# Mutations in an antibody Fv modelled against a Methylopumilus anti-sigma regulatory factor

Target, the anti-sigma regulatory factor from Methylopumilus: MGLNNMNALKINLTKNISDLTILVTKLEQFFQENNTPSISMPMTLILEELYTNTITHGASDGRDVFIEINLGIDKDELIMTYKDNGIPFNVLELPEPDLNASIENREVGGLGVHYVKALTDSVEYEYVEKHNVLKMKKKLSG

Starting Fv, with heavy (HC) and light (LC) chains each numbered sequentially: VH: QVQLVQSGAEVKKPGASVKVSCKAFGYTFTSHYMHWVRQAPGQGLEWVGWIRPYFGSTNYAQKFQGRVTMTRDTSISTAYMELSRLRSDDTAVYYCARFLSRAFAFSIWGQGTMVTVSS VL: DIQMTQSPSSVSASVGDRVTIACRASESLNGLLNWYQQRPGKAPQLLIYARDYLQSGVPSRFSGSGSGTDFTLTINSLQPEDFATYYCQQMDDTPVTFGGGTKLEIK

Computed backbone of the complex, before any changes:
Amino acid sequence: MGLNNMNALKINLTKNISDLTILVTKLEQFFQENNTPSISMPMTLILEELYTNTITHGASDGRDVFIEINLGIDKDELIMTYKDNGIPFNVLELPEPDLNASIENREVGGLGVHYVKALTDSVEYEYVEKHNVLKMKKKLSG
Amino acid sequence: QVQLVQSGAEVKKPGASVKVSCKAFGYTFTSHYMHWVRQAPGQGLEWVGWIRPYFGSTNYAQKFQGRVTMTRDTSISTAYMELSRLRSDDTAVYYCARFLSRAFAFSIWGQGTMVTVSS
Amino acid sequence: DIQMTQSPSSVSASVGDRVTIACRASESLNGLLNWYQQRPGKAPQLLIYARDYLQSGVPSRFSGSGSGTDFTLTINSLQPEDFATYYCQQMDDTPVTFGGGTKLEIK
């Protein structure tokens, strides 16, 4: 949904890891400009996790991978849509990657994708028209 | 092994500035948000803000907006917090804390830096 | 801003007791509530994250529970090293906010 009223952002990314800088910069600017810096860190971290997962796993068959991220604020709700053309893959059903057993992993494990569910009010996945589509909503209460 | 080491205690007069440092050891400094939290004597914990070391971006509690500046030097894995126009109620221990995204929590804290503001 | 309210502000207890500390959020949290322990003269240390996950090295006598706006830290069979101040914390939104603390003292 493209309400072209400065409360919307579209970001197109490739599998080039340098695009992570573009992603973070545009997200932080978006939250600042929309006076929602309070959620900047958690929402940015969610989208970074999704992106890094896509470039790590979504092009395993050698395809060119493209990512489209849409953010929109409608009154008091943030809607984020993460869409990629990688291999079919529901990120919500994967366990956390097994980080090689080492003493550094004793602090935390297994919470990566779980915070997507905890920090949003809803999250839905579908595979449609050869794309993975993840739609997330967050109520802005301030 | 993983630790945050902060600069030593400071005594300042009202109106001065203070800059506290926080050097990271044992982990990739640029991969984690760094938060700053203060604690006035005998009081609870109060969040000051965060810096994202890779990008240098910051977010400050409104109470400190305009008086606090957070910076970093990635070449020496060190974060800084500078507080200006000090007043007596800025007397507190200032902590840096590493945010660990997988726990969504402050997993490691610096030892604290006492800043005393007195005439 | 999300306000965090802790009760009681202090509690006096004996070794071996069960102690319960309450934390209430001004808005519903989706289970991302943390607990920190602070011993006198020391920095806080992470005790429990995500409501009920124990940080590495934390004894099993500590547990967390709750949902929505109401959360609880429980210490079963209190030990001498548990005398400290305990803080709850939310990280859903910035400003990050902590409860006012609960000081646990030996009786």

All structures and binding outcomes here were predicted, with no experimental measurements behind them.

## 1. LC D93→Q

The mutation LC D93→Q in CDR-L3 improved the modelled interface. The aspartate had only grazed target S38, I39 and K138, whereas the glutamine packed against S38, although LC T94 lost one hydrogen bond to that residue's backbone. A longer, neutral side chain may have fitted this helical surface better. The design became the parent sequence.

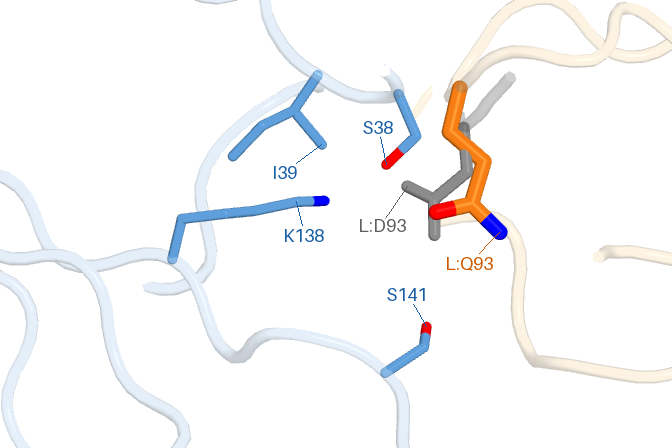
LC D93→Q, with the old side chain in gray, the new one in orange, and target S38, I39, K138 and S141 in blue. Here and below, any dashes link polar atoms that lie close in one sampled model; the text counts only contacts that most of the models share.

## 2. HC S57→H

With HC S57→H in CDR-H2, predicted affinity was far lower than for the parent sequence. The serine had hydrogen-bonded to target E28, while the histidine merely rested against it. A small hydroxyl probably suited the carboxylate better than a bulky ring did, and the serine was kept.

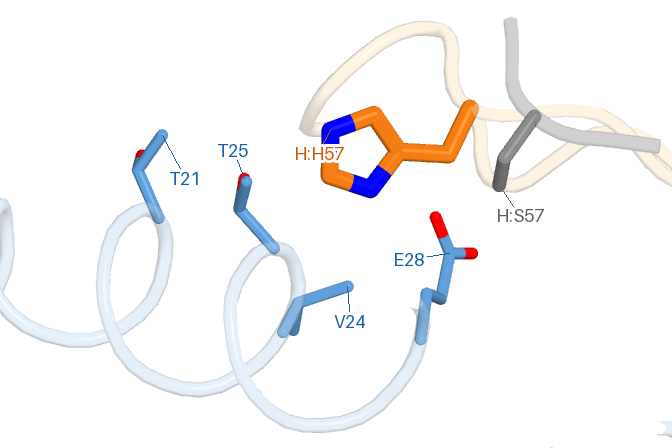
HC S57→H with target T21, V24, T25 and E28.

## 3. HC W50→Q and LC T94→N

Combining HC W50→Q in CDR-H2 with LC T94→N in CDR-L3 made the modelled interface deteriorate sharply. The tryptophan had packed against target M41, which the glutamine scarcely reached. HC H35 also lost contact with M41, although HC R102 gained one with target L111. LC N94 preserved the main-chain hydrogen bond to target S38. Uncovering the hydrophobic methionine was a plausible cause, but the two mutations were not separated, and neither was kept.

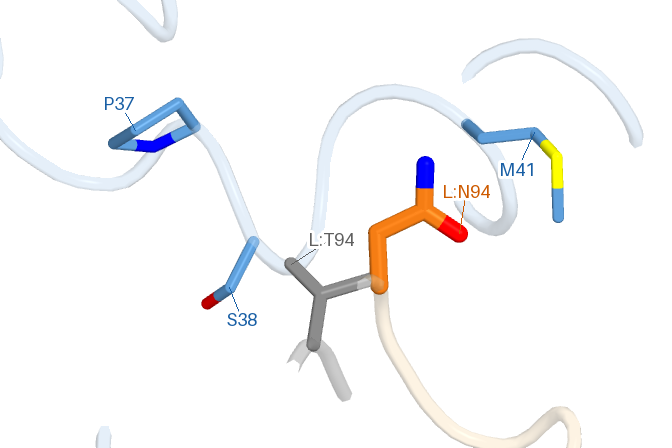
LC T94→N with target P37, S38 and M41.

## 4. HC A103→F

HC A103→F in CDR-H3 left predicted affinity about the same. The alanine had brushed target Y115, and the phenylalanine found no consistent partner. Elsewhere, LC Y53 gained a hydrogen bond to target E96, while HC R102 lost its backbone hydrogen bond to target Y115. The added hydrophobic surface apparently went unused, and the parent sequence was retained.

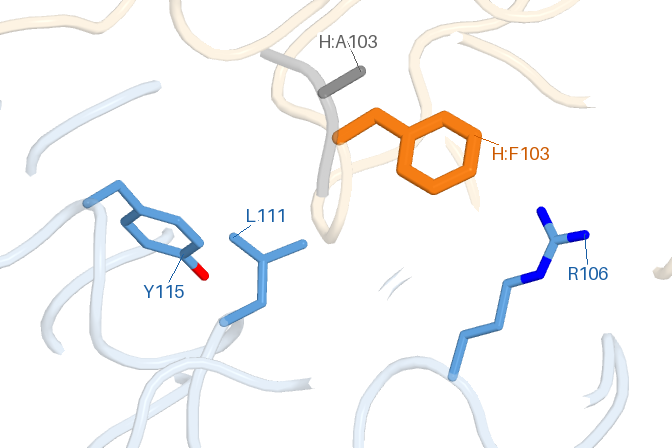
HC A103→F with target R106, L111 and Y115.

## 5. HC F104→L

The design carrying HC F104→L in CDR-H3 was expected to be a much weaker binder. The phenylalanine had spanned a hydrophobic patch formed by target P42, L45, L111, Y115 and L119, of which the leucine reached only Y115 and L119. HC S101 gained contact with target L45 and LC T94 regained a hydrogen bond to the target S38 backbone, but these did not compensate. The patch seemed to need the breadth of an aromatic ring, and the mutation was dropped.

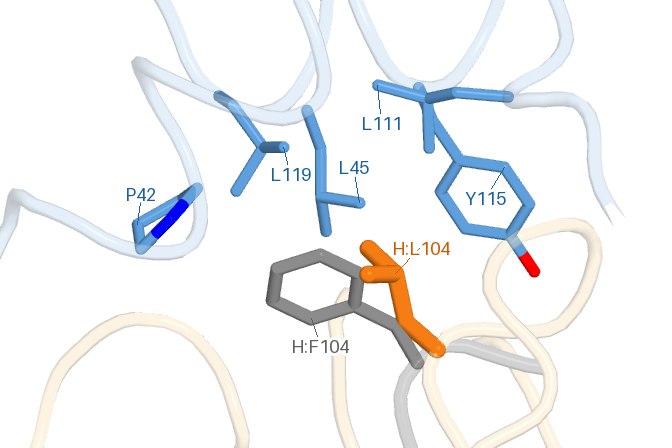
HC F104→L with target P42, L45, L111, Y115 and L119.

## 6. HC R52→Y

Predicted affinity was much lower after HC R52→Y in CDR-H2. The arginine had formed a salt bridge with target E48, which a neutral tyrosine cannot reproduce. Loss of that charge pair was a likely cause, although the variant could not be placed reliably on the target and its contacts remained unknown. The arginine stayed.

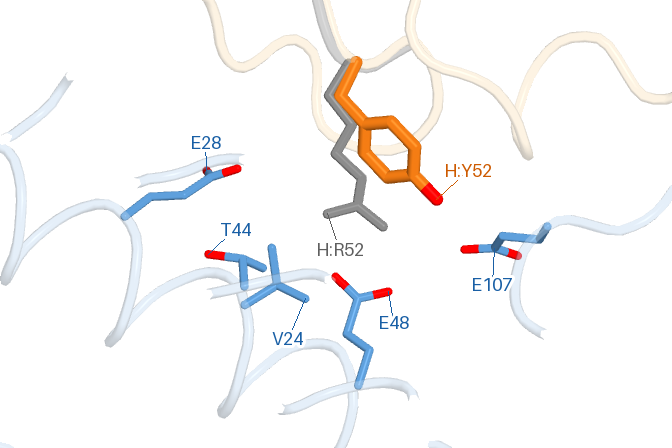
HC R52→Y, overlaid on the parent sequence's pose, with target V24, E28, T44, E48 and E107.

## 7. HC Y33→F and LC T94→M

The modelled interface deteriorated greatly when HC Y33→F in CDR-H1 was paired with LC T94→M in CDR-L3. Like the tyrosine, HC F33 lay against target M41 and L45. LC M94 kept the main-chain bond to target S38 and added packing against S38 and M41. HC A103 and LC Y49 also gained contact with target I103, and LC Y49 hydrogen-bonded to target R106. These gains did not explain the outcome, which could not be assigned to either mutation. Both were discarded.

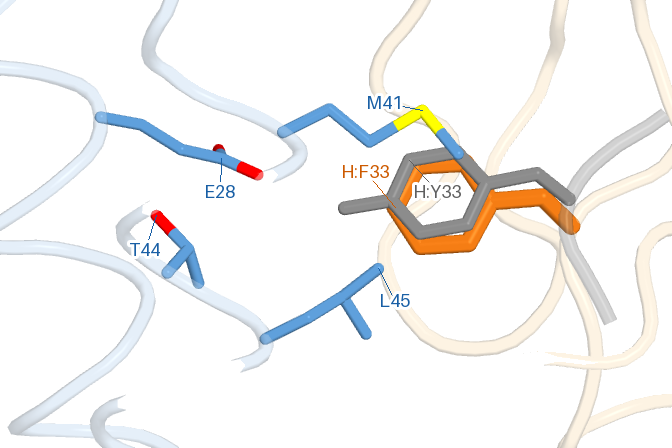
HC Y33→F with target E28, M41, T44 and L45.

## 8. HC F99→Y

HC F99→Y in CDR-H3 was expected to give a far weaker binder. The phenylalanine had sat against target M41 and L45, and no dependable binding mode emerged for the tyrosine variant. Its extra hydroxyl may have crowded this nonpolar site or been buried without a hydrogen-bonding partner. The parent sequence was unchanged.

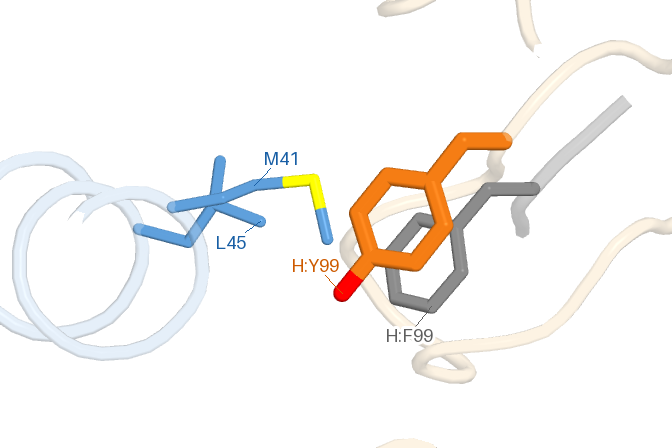
HC F99→Y with target M41 and L45.

## 9. HC R52→V and LC D92→W

Together, HC R52→V in CDR-H2 and LC D92→W in CDR-L3 gave much lower predicted affinity. In the parent sequence, HC R52 had paired with target E48, while LC D92 had only skimmed target S38, I39, P42 and L119. The new complex was too uncertain for contacts to be assigned. As in design 6, removing the positive charge could account for the result, though the bulky tryptophan may have contributed. Neither mutation was carried forward.

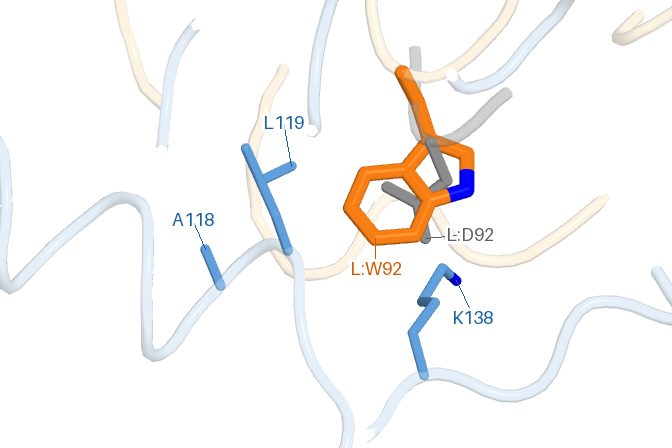
LC D92→W with target A118, L119 and K138.

## 10. HC H35→G

HC H35→G in CDR-H1 caused a large deterioration of the modelled interface. The histidine had contacted target M41, whereas the glycine made no lasting contact, and the Fv shifted on the target. HC Y33 lost target M41, HC S57 lost its bond to target E28, and HC F55 exchanged target V24 for L20. New contacts from LC Y49 to target I103 and R106 did not offset this. The histidine, which was retained, appeared to help hold its neighbours in register.

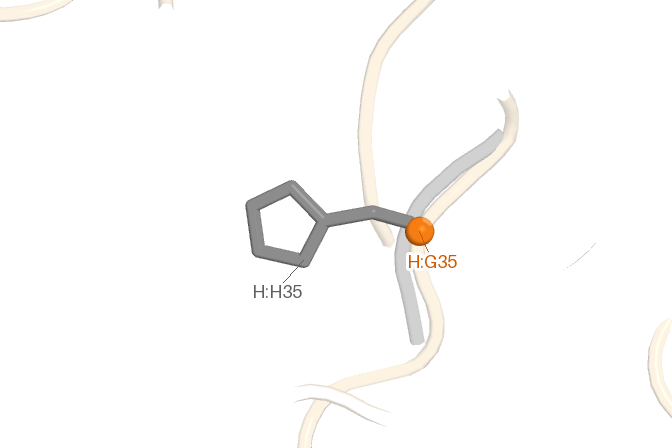
HC H35→G, with the earlier binder overlaid on the new pose and no target residue near enough to draw.

## 11. HC H35→Y

A larger residue at the same position, HC H35→Y, also left predicted affinity far below that of the parent sequence. The model gave no trustworthy placement, so it was unclear whether tyrosine could take over the contact with target M41. Taken with design 10, this suggested a space fitted to histidine, which glycine underfilled and tyrosine overfilled. The mutation was rejected.

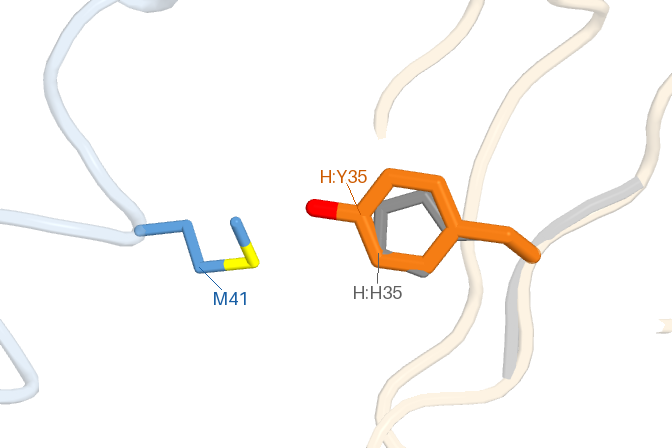
HC H35→Y, overlaid on the parent sequence's pose, with target M41.

## 12. HC Y33→N

With HC Y33→N in CDR-H1, the Fv was expected to be a much weaker binder. The tyrosine had covered target M41 and L45, but the asparagine made only marginal contact with L45. HC H35 and F99 lost M41 too, and HC S57 lost its bond to target E28. New packing arose between HC R52 and target V24, HC F55 and target L20, and LC T94 and target M41. A short polar side chain probably could not support the aromatic cluster around the methionine. The tyrosine was kept.

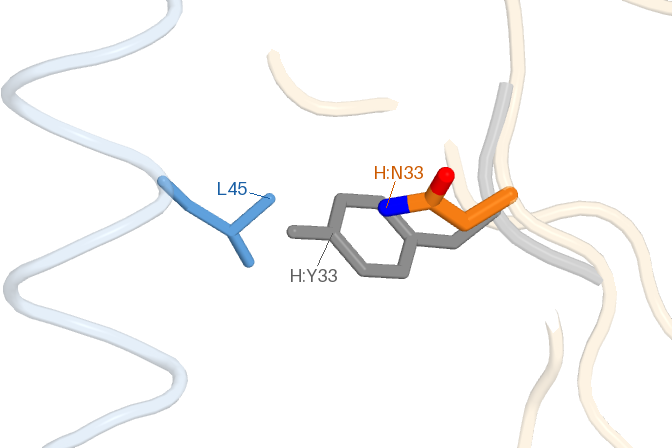
HC Y33→N, with the earlier binder overlaid on the new pose, beside target L45.

## 13. HC F55→Y and LC G31→I

Predicted affinity was higher with HC F55→Y in CDR-H2 and LC G31→I in CDR-L1. The tyrosine packed against target T21 and V24, as the phenylalanine had, and LC position 31 had no steady target contact before or after. The contacts therefore did not explain the gain. The hydroxyl might have suited a partly exposed site, or the isoleucine might have stiffened its loop, but neither was tested alone. Both mutations entered the parent sequence.

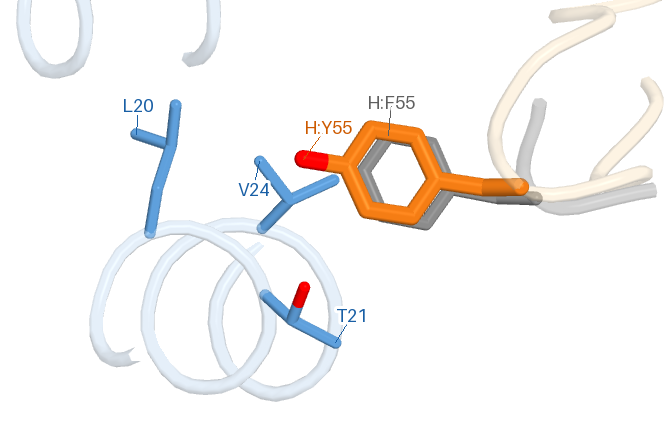
HC F55→Y with target L20, T21 and V24.

## 14. LC Q55→G

Relative to the new parent sequence, LC Q55→G in CDR-L2 left the modelled interface essentially unchanged. The glutamine had made only glancing contact with target loop residues I103 and E104, and the glycine made none that persisted. This peripheral side chain seemed to contribute little. The mutation was not adopted.

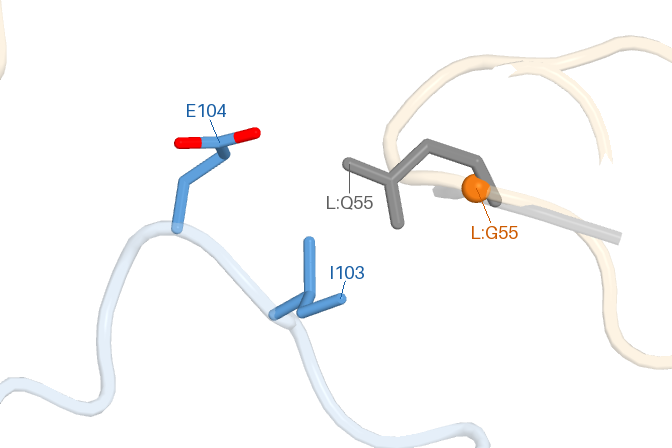
LC Q55→G with target I103 and E104.

## 15. LC Q55→K and LC T94→H

The design with LC Q55→K in CDR-L2 and LC T94→H in CDR-L3 had far lower predicted affinity. The lysine gave up the faint contacts with target I103 and E104. The histidine kept the main-chain bond to target S38 and added packing against S38 and M41. HC R102 lost its backbone bond to target Y115, but that loss had been tolerated in design 4, so the contacts offered no clear explanation. Designs 3 and 7 had also replaced LC T94, which cast suspicion on that change without isolating it. Both mutations were dropped.

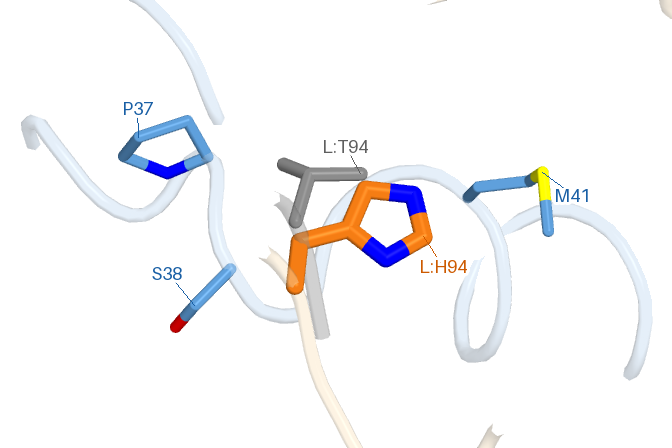
LC T94→H with target P37, S38 and M41.

## 16. HC A103→T

HC A103→T in CDR-H3 was expected to give a binder about as strong as the parent sequence. Both alanine and threonine hydrogen-bonded to target Y115 through their backbone. Together with design 4, this suggested that the side chain here mattered little. The alanine remained.

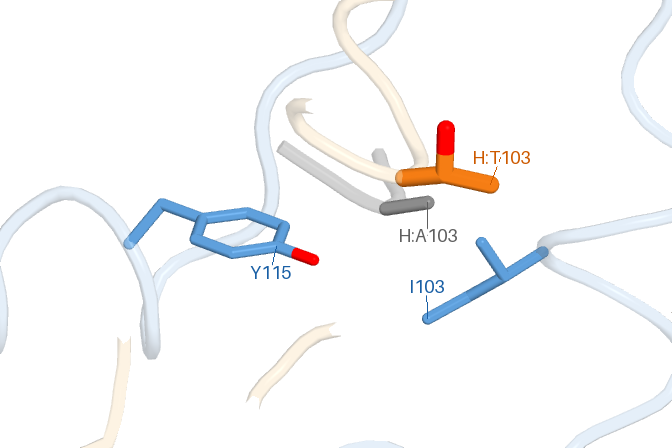
HC A103→T with target I103 and Y115.

## Final design and interface preferences

Design 13 was the best overall, carrying LC D93→Q, HC F55→Y and LC G31→I. Its predicted affinity was far higher than that of the starting Fv, and its interface was modelled with confidence.

Final sequence: VH: QVQLVQSGAEVKKPGASVKVSCKAFGYTFTSHYMHWVRQAPGQGLEWVGWIRPYYGSTNYAQKFQGRVTMTRDTSISTAYMELSRLRSDDTAVYYCARFLSRAFAFSIWGQGTMVTVSS VL: DIQMTQSPSSVSASVGDRVTIACRASESLNILLNWYQQRPGKAPQLLIYARDYLQSGVPSRFSGSGSGTDFTLTINSLQPEDFATYYCQQMDQTPVTFGGGTKLEIK

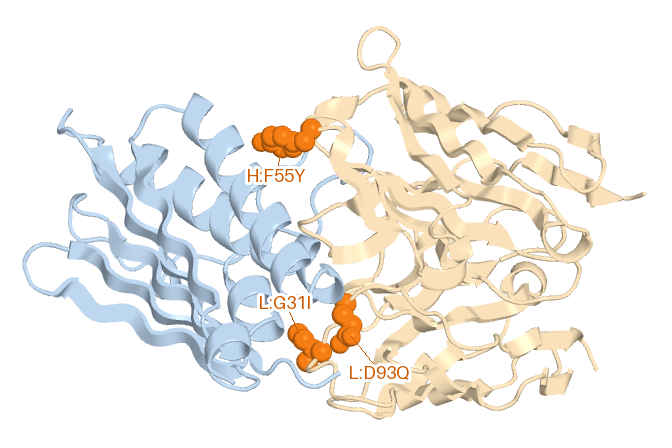
The whole final complex, with the target in pale blue, the binder in pale orange and the side chains that differ from the start as orange spheres.

The predictions favored aromatic cover for the target's hydrophobic helical surface: HC Y33, H35, W50 and F99 around target M41, with HC Y33 and F99 also reaching target L45, and HC F104 across target P42, L111, Y115 and L119. Beside this core, they favored a positive charge at HC 52 for target E48 and a small hydrogen-bond donor at HC 57 for target E28. Near target S38, glutamine was preferred to aspartate at LC 93. Tyrosine at HC 55 and isoleucine at LC 31 were supported only as a pair, while HC 103 tolerated other side chains and LC 55 tolerated glycine.

The predictions argued against shrinking the core rings, enlarging HC H35 or F99 to tyrosine, and removing the partners of target E28 and E48. They also suggested caution in replacing LC T94, since every paired design that did so fared much worse, even when it added contacts.